The target is bacterial large ribosomal subunit protein uL18.

Target sequence: MKKKNIFGAKDRPRLSVYRSNGQIYAQIIDDVEGKTLASSSSLKIKSGKKSEKAKSAGIEIAKSAIAKKINTVVFDRGKFKYHGRVKALAEGAREGGLVF

Starting nanobody, numbered sequentially: QVQLQESGGGSVQAGGSLRLSCVASGSNLNPNMMDWYRQAPGKQRELVAGITRLKFTRYGDFVKGRFTISRDNAKNTVYLQMDSLKPEDTAVYYCAAKLNIGINDPEEYWGHGTQVTVSS

The two are predicted to dock like this:
Amino acid sequence: MKKKNIFGAKDRPRLSVYRSNGQIYAQIIDDVEGKTLASSSSLKIKSGKKSEKAKSAGIEIAKSAIAKKINTVVFDRGKFKYHGRVKALAEGAREGGLVF
Amino acid sequence: QVQLQESGGGSVQAGGSLRLSCVASGSNLNPNMMDWYRQAPGKQRELVAGITRLKFTRYGDFVKGRFTISRDNAKNTVYLQMDSLKPEDTAVYYCAAKLNIGINDPEEYWGHGTQVTVSS
């Protein structure tokens, strides 16, 4: 099956997720301009399980995006499976108002 | 499938107030984002206000503090309190709801609109 390249523009930017063993990161990217419009991570979240921190990072990037009138994005899980912390971040972003 | 029903429109004089309501109905409904848009004759539809399930809000620049959006998640209802109304606010006001169905497959639903007329 062909692998689709996920691309975001200003009207529907890309919500890109990166996960390490200890942390999870998210960015909202305009791929046309090569600009990061918003970002969040679990790095500064001090308490909770990794999944709870991931959800909080999702809520945080959504809040930032909504304040900038961005609410529709294309979700890009990259090479990571849609489960665990990646899923928790996505669920937080959706509760915070991002639509993908 | 989701249906949206606006109410509360009508005619008022400049400086007056109106409160719009939008009720969402359907199975397993909990829209991630609910917005009010408006469209005056000959103009493009524009965002008035929006509110998320967690009650993060956004407003169109022209609102300038005159309108307040709120949401009752239990009733699937969004409200728009419109104060200090001006003739320029005359338009059809539409409720919209956005839901996350799958991954990268969101759905958007619109009401039929309610007329707001502000006379000088």

All structures and binding outcomes here are computed predictions, not measurements.

## Design 1

L54S and F56A shrink two CDR2 side chains that lie against target I59 and G96, while K98I replaces a CDR3 lysine touching target V99. Predicted affinity decreases sharply, and the starting nanobody remains the parent sequence. No reliable binding mode emerges. Lost hydrophobic coverage of the target's helices is a plausible cause, though K98I may contribute.

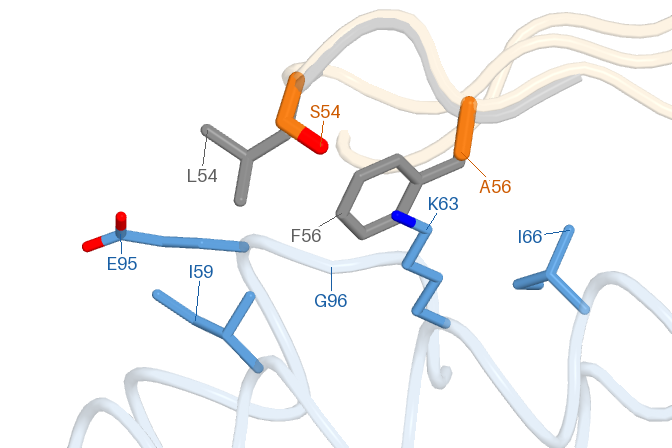
L54S and F56A superimposed on the parent pose near target I59, K63 and G96, with old side chains gray, new ones orange and target residues blue. Throughout, dashed lines are the polar contacts of just the one model drawn; the text follows the consensus of the predictions, so the two can differ.

## Design 2

T57V, R58N and K98Y replace a threonine grazing target I66, an arginine against target I66 and N71, and the lysine on target V99. The result is a much poorer predicted binder and is dropped. The nanobody docks differently, with its Y98 against target K63 and I66, suggesting that the substitutions together undermine the original fit.

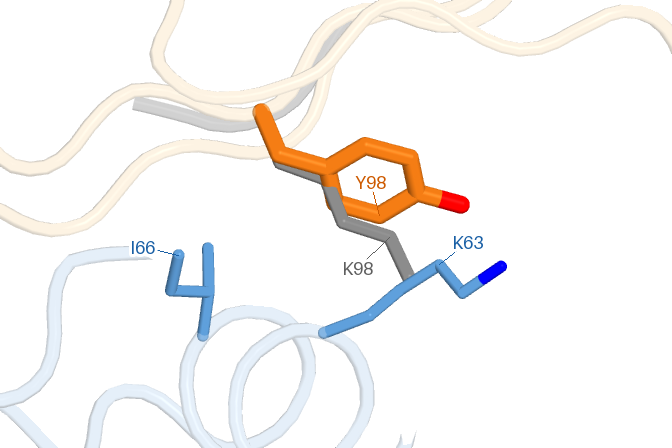
K98Y near target K63 and I66, with the parent superimposed on the new pose.

## Design 3

N32E charges a CDR1 residue that brushes target R94 and G97. N104L removes an amide that contacts target V74 and hydrogen-bonds to the backbone of target F75. Predicted affinity decreases, so neither is kept. Binder E32 forms a salt bridge with target R14, but in a different pose. Leucine's side chain cannot hydrogen-bond, which may release CDR3 from the target strand.

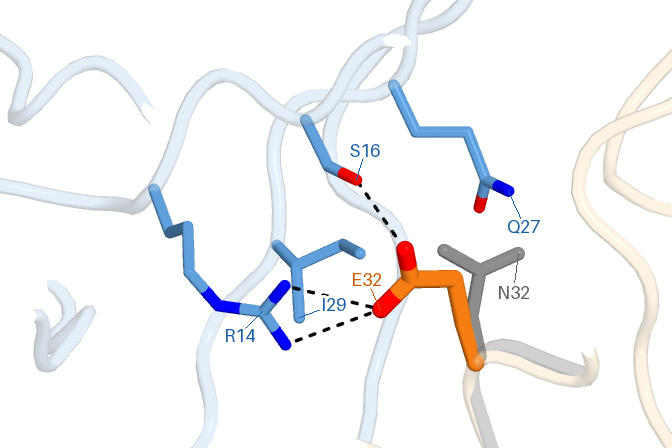
N32E near target R14, S16 and I29, with the parent superimposed on the new pose.

## Design 4

F56W enlarges the ring resting on target I59, K63 and G96, and Y59R changes a residue with a backbone hydrogen bond to target K69. This is a poorer predicted binder, and the parent sequence stands. Binder W56 keeps the same partners, but R59 makes no lasting contact and R58 leaves target I66. Extra positive charge near target K69, or the bulkier ring, may shift CDR2.

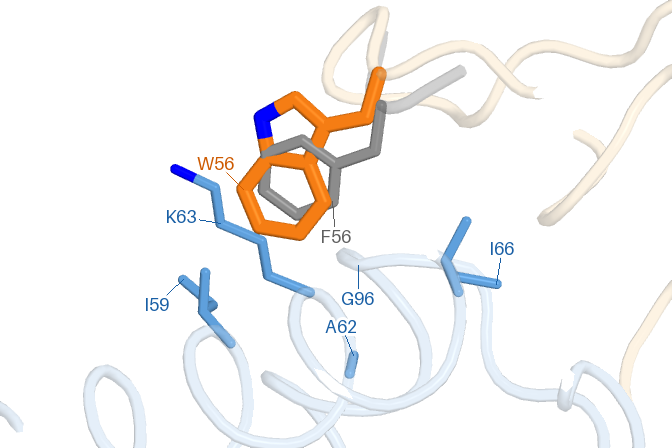
F56W beside target I59, K63, I66 and G96.

## Design 5

R53K alters a glancing contact with target E95, and Y59D changes the residue bonded to target K69. N100I replaces an asparagine that touches target R94 and V99 and hydrogen-bonds to the backbone of target F100. A large decrease in predicted affinity rules the set out. Both hydrogen bonds vanish and CDR2 loses contacts with target I59 and I66, so both loops are probably less well anchored.

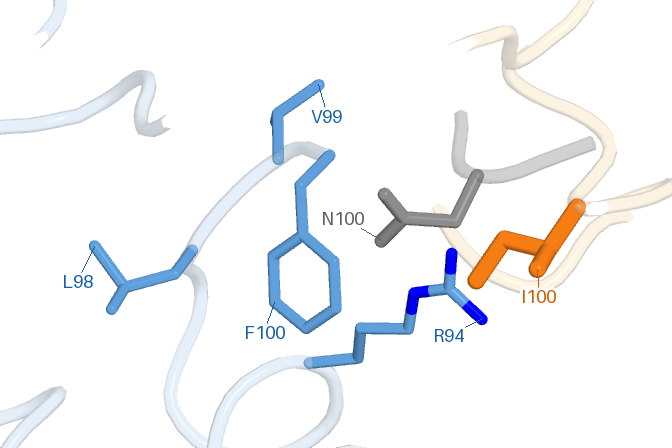
N100I beside target R94, V99 and F100.

## Design 6

L99R and D105N change CDR3 residues that only skim target V99 and F100, respectively. Predicted affinity increases, and this becomes the parent sequence. Neither new side chain gains a partner, although binder M33 now reaches target N71. The local contacts do not explain the improvement; altered charge or loop shape might.

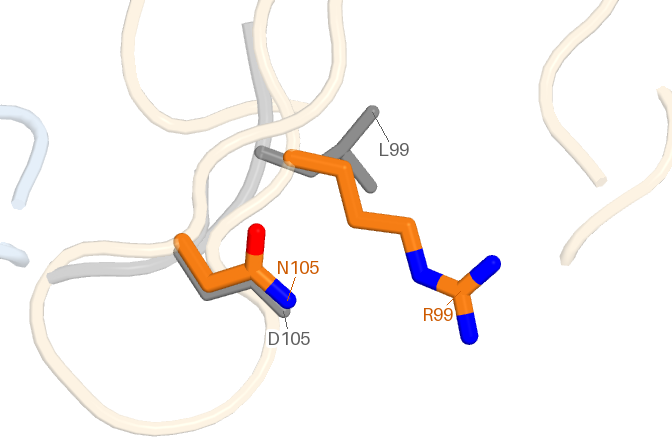
D105N and L99R, with no target residue close enough to draw.

## Design 7

K98L replaces a lysine that now hydrogen-bonds to target T72 as well as touching V99. G102E adds a side chain to a glycine with a backbone hydrogen bond to target R94. The pair gives a far poorer predicted binder and is discarded. The contacts with target V99 and R94 survive, but the T72 bond and binder M33's contact with target N71 disappear. Losing these, or glycine's flexibility, could be responsible.

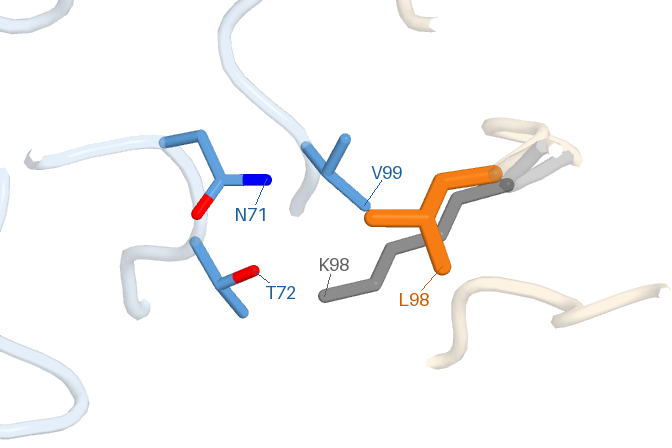
K98L beside target N71, T72 and V99.

## Design 8

L54D, F56L and R58H alter CDR2 residues that together cover target I59, K63, I66, N71, E95 and G96. Predicted affinity decreases greatly, leaving the parent sequence unchanged. The nanobody cannot be placed with confidence. Burying an aspartate beside target I59 and the acidic E95 is probably costly, though its effect is not isolated.

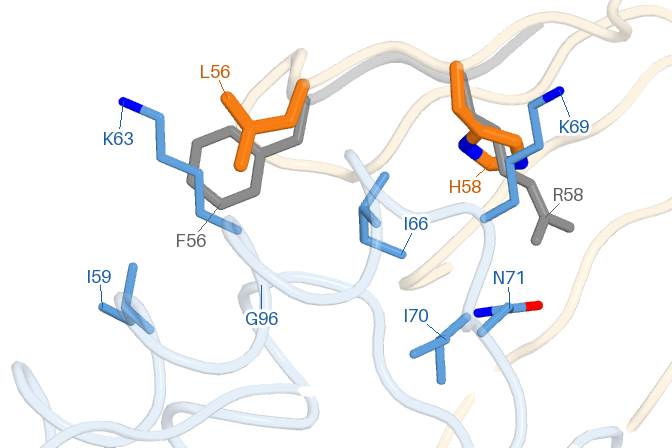
R58H and F56L superimposed on the parent pose near target I59, K63, I66 and N71.

## Design 9

L54F enlarges the leucine on target I59 and E95, and I103L reshapes the side chain against target F75 and Y82. This much poorer predicted binder is not carried forward. Both positions keep their partners, with binder F54 adding target G96 and binder L103 adding target F100. The contacts leave the loss unexplained: touching more residues need not mean fitting better.

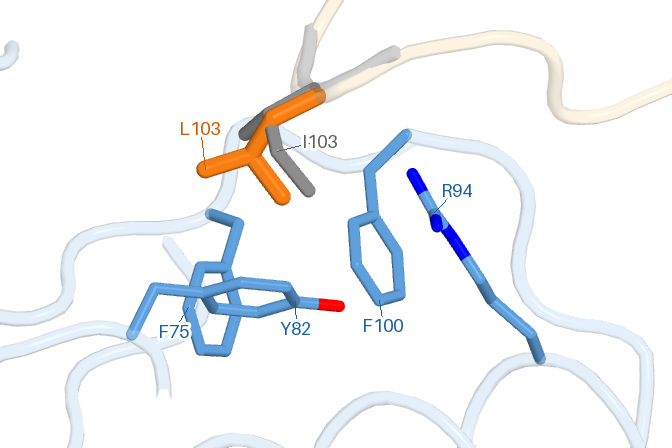
I103L beside target F75, Y82 and F100.

## Design 10

G102Y replaces the glycine bonded to target R94, while I103L again changes the residue on target F75 and Y82. Predicted affinity decreases, and both are dropped. Binder L103 again reaches target F100, but Y102 loses the backbone bond to target R94, and binder K98 loses its bond to target T72. The bulky tyrosine may distort CDR3, although I103L could share the blame.

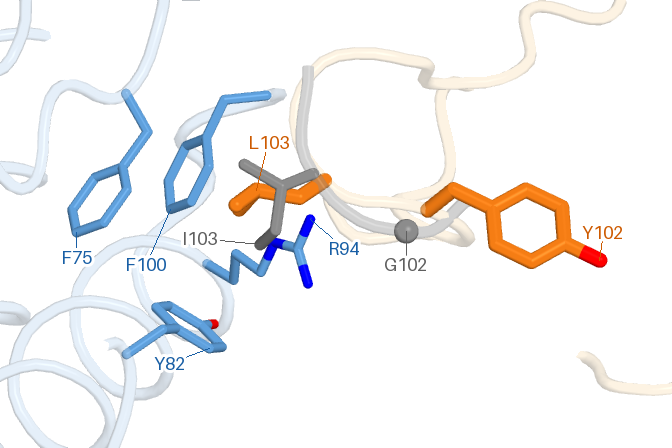
I103L and G102Y beside target F75, Y82, R94 and F100.

## Design 11

P106Y alone replaces a CDR3 proline touching target V99. It yields a better predicted binder and the new parent sequence. The tyrosine spans target R12, T72 and V99, and binder N104 gains a backbone hydrogen bond to target R12. Binder K98 touches target T72 without its former hydrogen bond. The larger ring probably covers surface that proline cannot reach, and removing proline may also relax the loop.

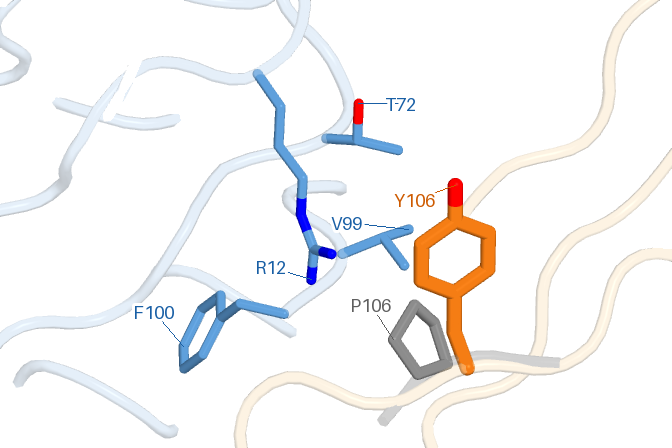
P106Y beside target R12, T72 and V99.

## Design 12

N32Q and G102I enlarge two residues now hydrogen-bonded to target R94, while T52Q lengthens one nestled against target I66, G96 and G97. Predicted affinity decreases steeply, so the parent sequence is retained. No dependable pose is found, perhaps because these close-fitting positions lack room for larger side chains.

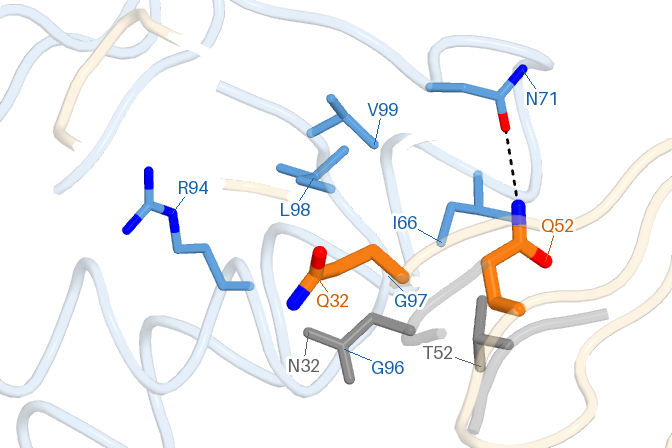
T52Q and N32Q with target I66, R94, G96 and G97.

## Design 13

T52S trims the threonine on target I66, G96 and G97. R58M replaces an arginine that touches target I66 and N71 and hydrogen-bonds to the K69 backbone. R99L restores leucine at a position with no stable contact. Predicted affinity increases, and all three enter the parent sequence.

Binder S52 hydrogen-bonds to the backbone of target G96, binder M58 lies along target I66, K69 and N71, and binder R53 gains a salt bridge with target E95. A smaller hydroxyl side chain and less positive charge near target K69 may seat CDR2 better, but no single substitution can be credited.

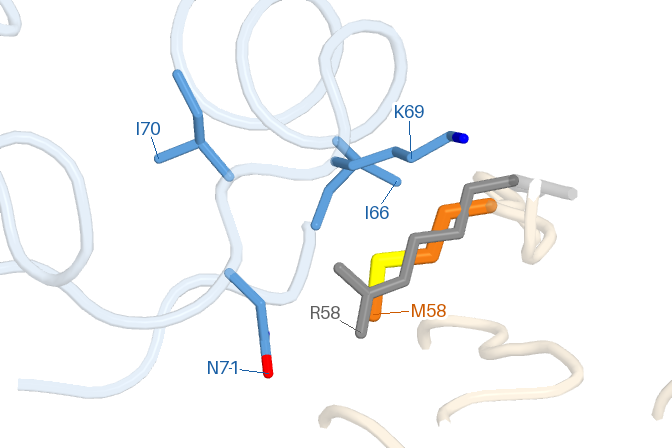
R58M beside target I66, K69 and N71.

## Design 14

N100D and G102W change the residues hydrogen-bonded to target F100 and R94, and I103M changes the one against target F75 and Y82. The design is a far poorer predicted binder and is set aside. With no trustworthy pose, the cause is uncertain, but new charge and bulk may disrupt CDR3 together.

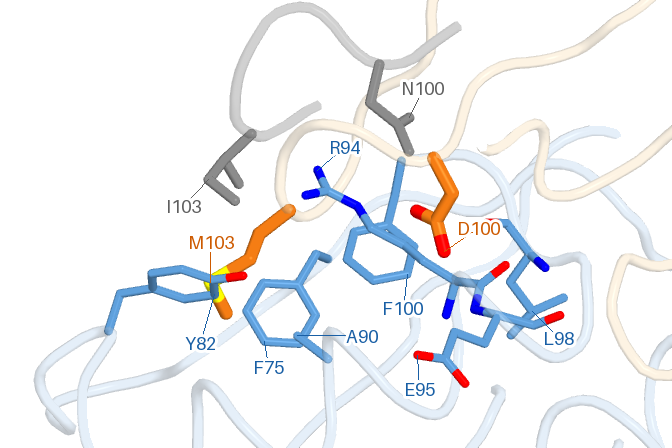
N100D and I103M superimposed on the parent pose near target F75, Y82, R94 and F100.

## Design 15

N100Y replaces the asparagine bonded to the backbone of target F100, and N105L replaces one that only grazes that residue. Predicted affinity decreases sharply, and neither is adopted. Binder Y100 still touches target R94, but the hydrogen bond is gone, as is binder R53's salt bridge with target E95. As with N100I, a compact amide seems hard to replace.

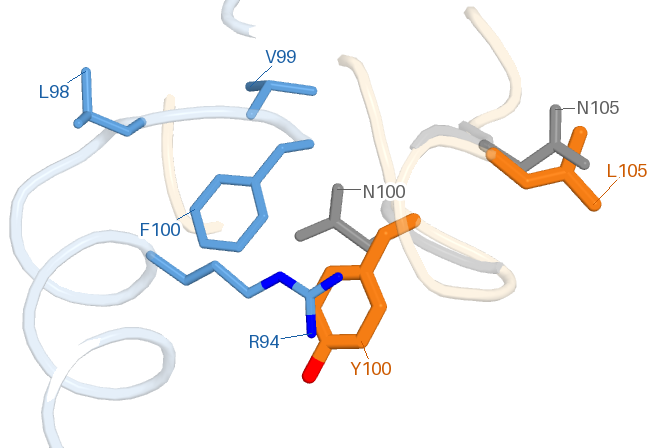
N100Y and N105L beside target R94, V99 and F100.

## Design 16

T57W and N105W put large rings at positions lightly touching target I66 and F100, while N100D alters the amide bonded to the target F100 backbone. A much poorer predicted binder results, so the parent sequence stays. No convincing pose forms. Aspartate's side chain cannot donate a hydrogen bond as asparagine's can, and the tryptophans may add crowding.

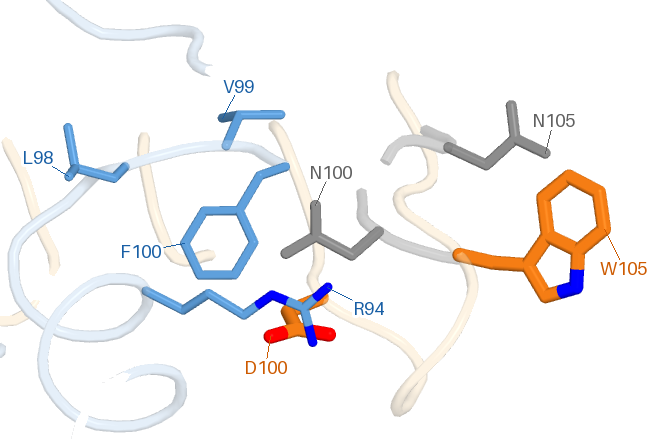
N100D and N105W superimposed on the parent pose near target R94, V99 and F100.

## Design 17

M58D replaces the methionine along target I66, K69 and N71, and G102E replaces the glycine bonded to target R94. Predicted affinity decreases greatly, and the pair is rejected. Binder D58 forms a salt bridge with target K69, and binder E102 keeps the backbone bond. However, position 58 no longer covers target I66 and N71, and binder R53 loses its salt bridge with target E95. The new ion pair apparently cannot offset these losses and any cost of replacing glycine.

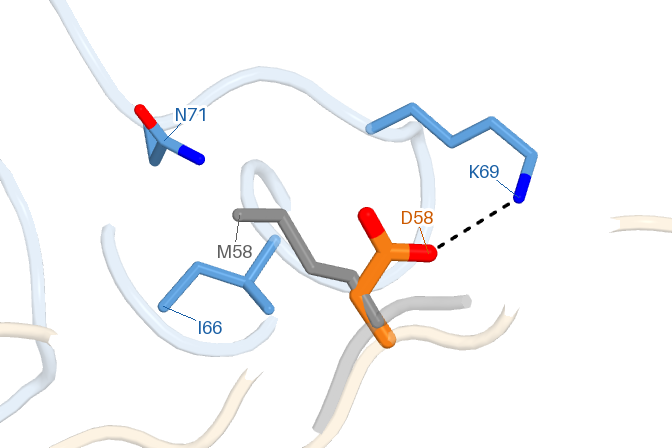
M58D beside target I66, K69 and N71.

## What the predictions favor

Design 13 is the best overall. It carries T52S, R58M, D105N and P106Y and is a far better predicted binder than the starting nanobody, with a confidently modelled interface.

Final sequence: QVQLQESGGGSVQAGGSLRLSCVASGSNLNPNMMDWYRQAPGKQRELVAGISRLKFTMYGDFVKGRFTISRDNAKNTVYLQMDSLKPEDTAVYYCAAKLNIGINNYEEYWGHGTQVTVSS

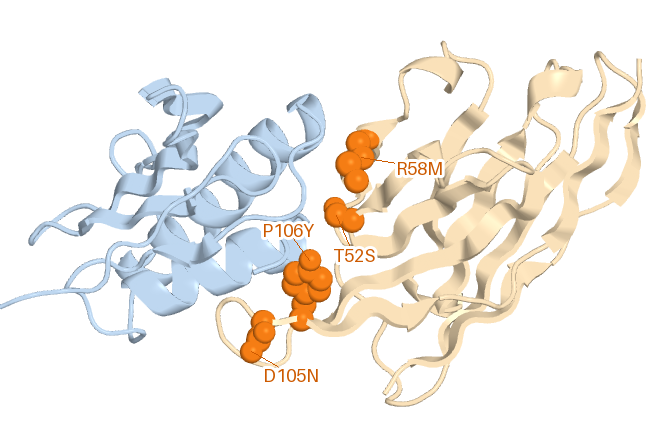
The final complex, with the target pale blue, the binder pale orange and side chains that differ from the start as orange spheres.

In CDR2, the predictions favor hydrophobic L54, F56 and M58 over the target's helical surface around I59, I66 and G96, with a small hydroxyl side chain at binder position 52. Salt bridges flank this patch, from binder R53 to target E95 and from framework D61 to target K69.

In CDR3, they favor asparagines at 100 and 104 to hydrogen-bond with the target backbone, glycine at 102 and isoleucine at 103 against target F75 and Y82. Binder K98 and Y106 cover target T72 and V99, and P106Y is the only gain traced to a single substitution.

The predictions disfavor designs that strip hydrophobic side chains from CDR2, replace binder N100, N104 or K98, or add a side chain at G102, although all of this evidence comes from combined substitutions. Extra contacts or a new salt bridge do not by themselves ensure higher predicted affinity.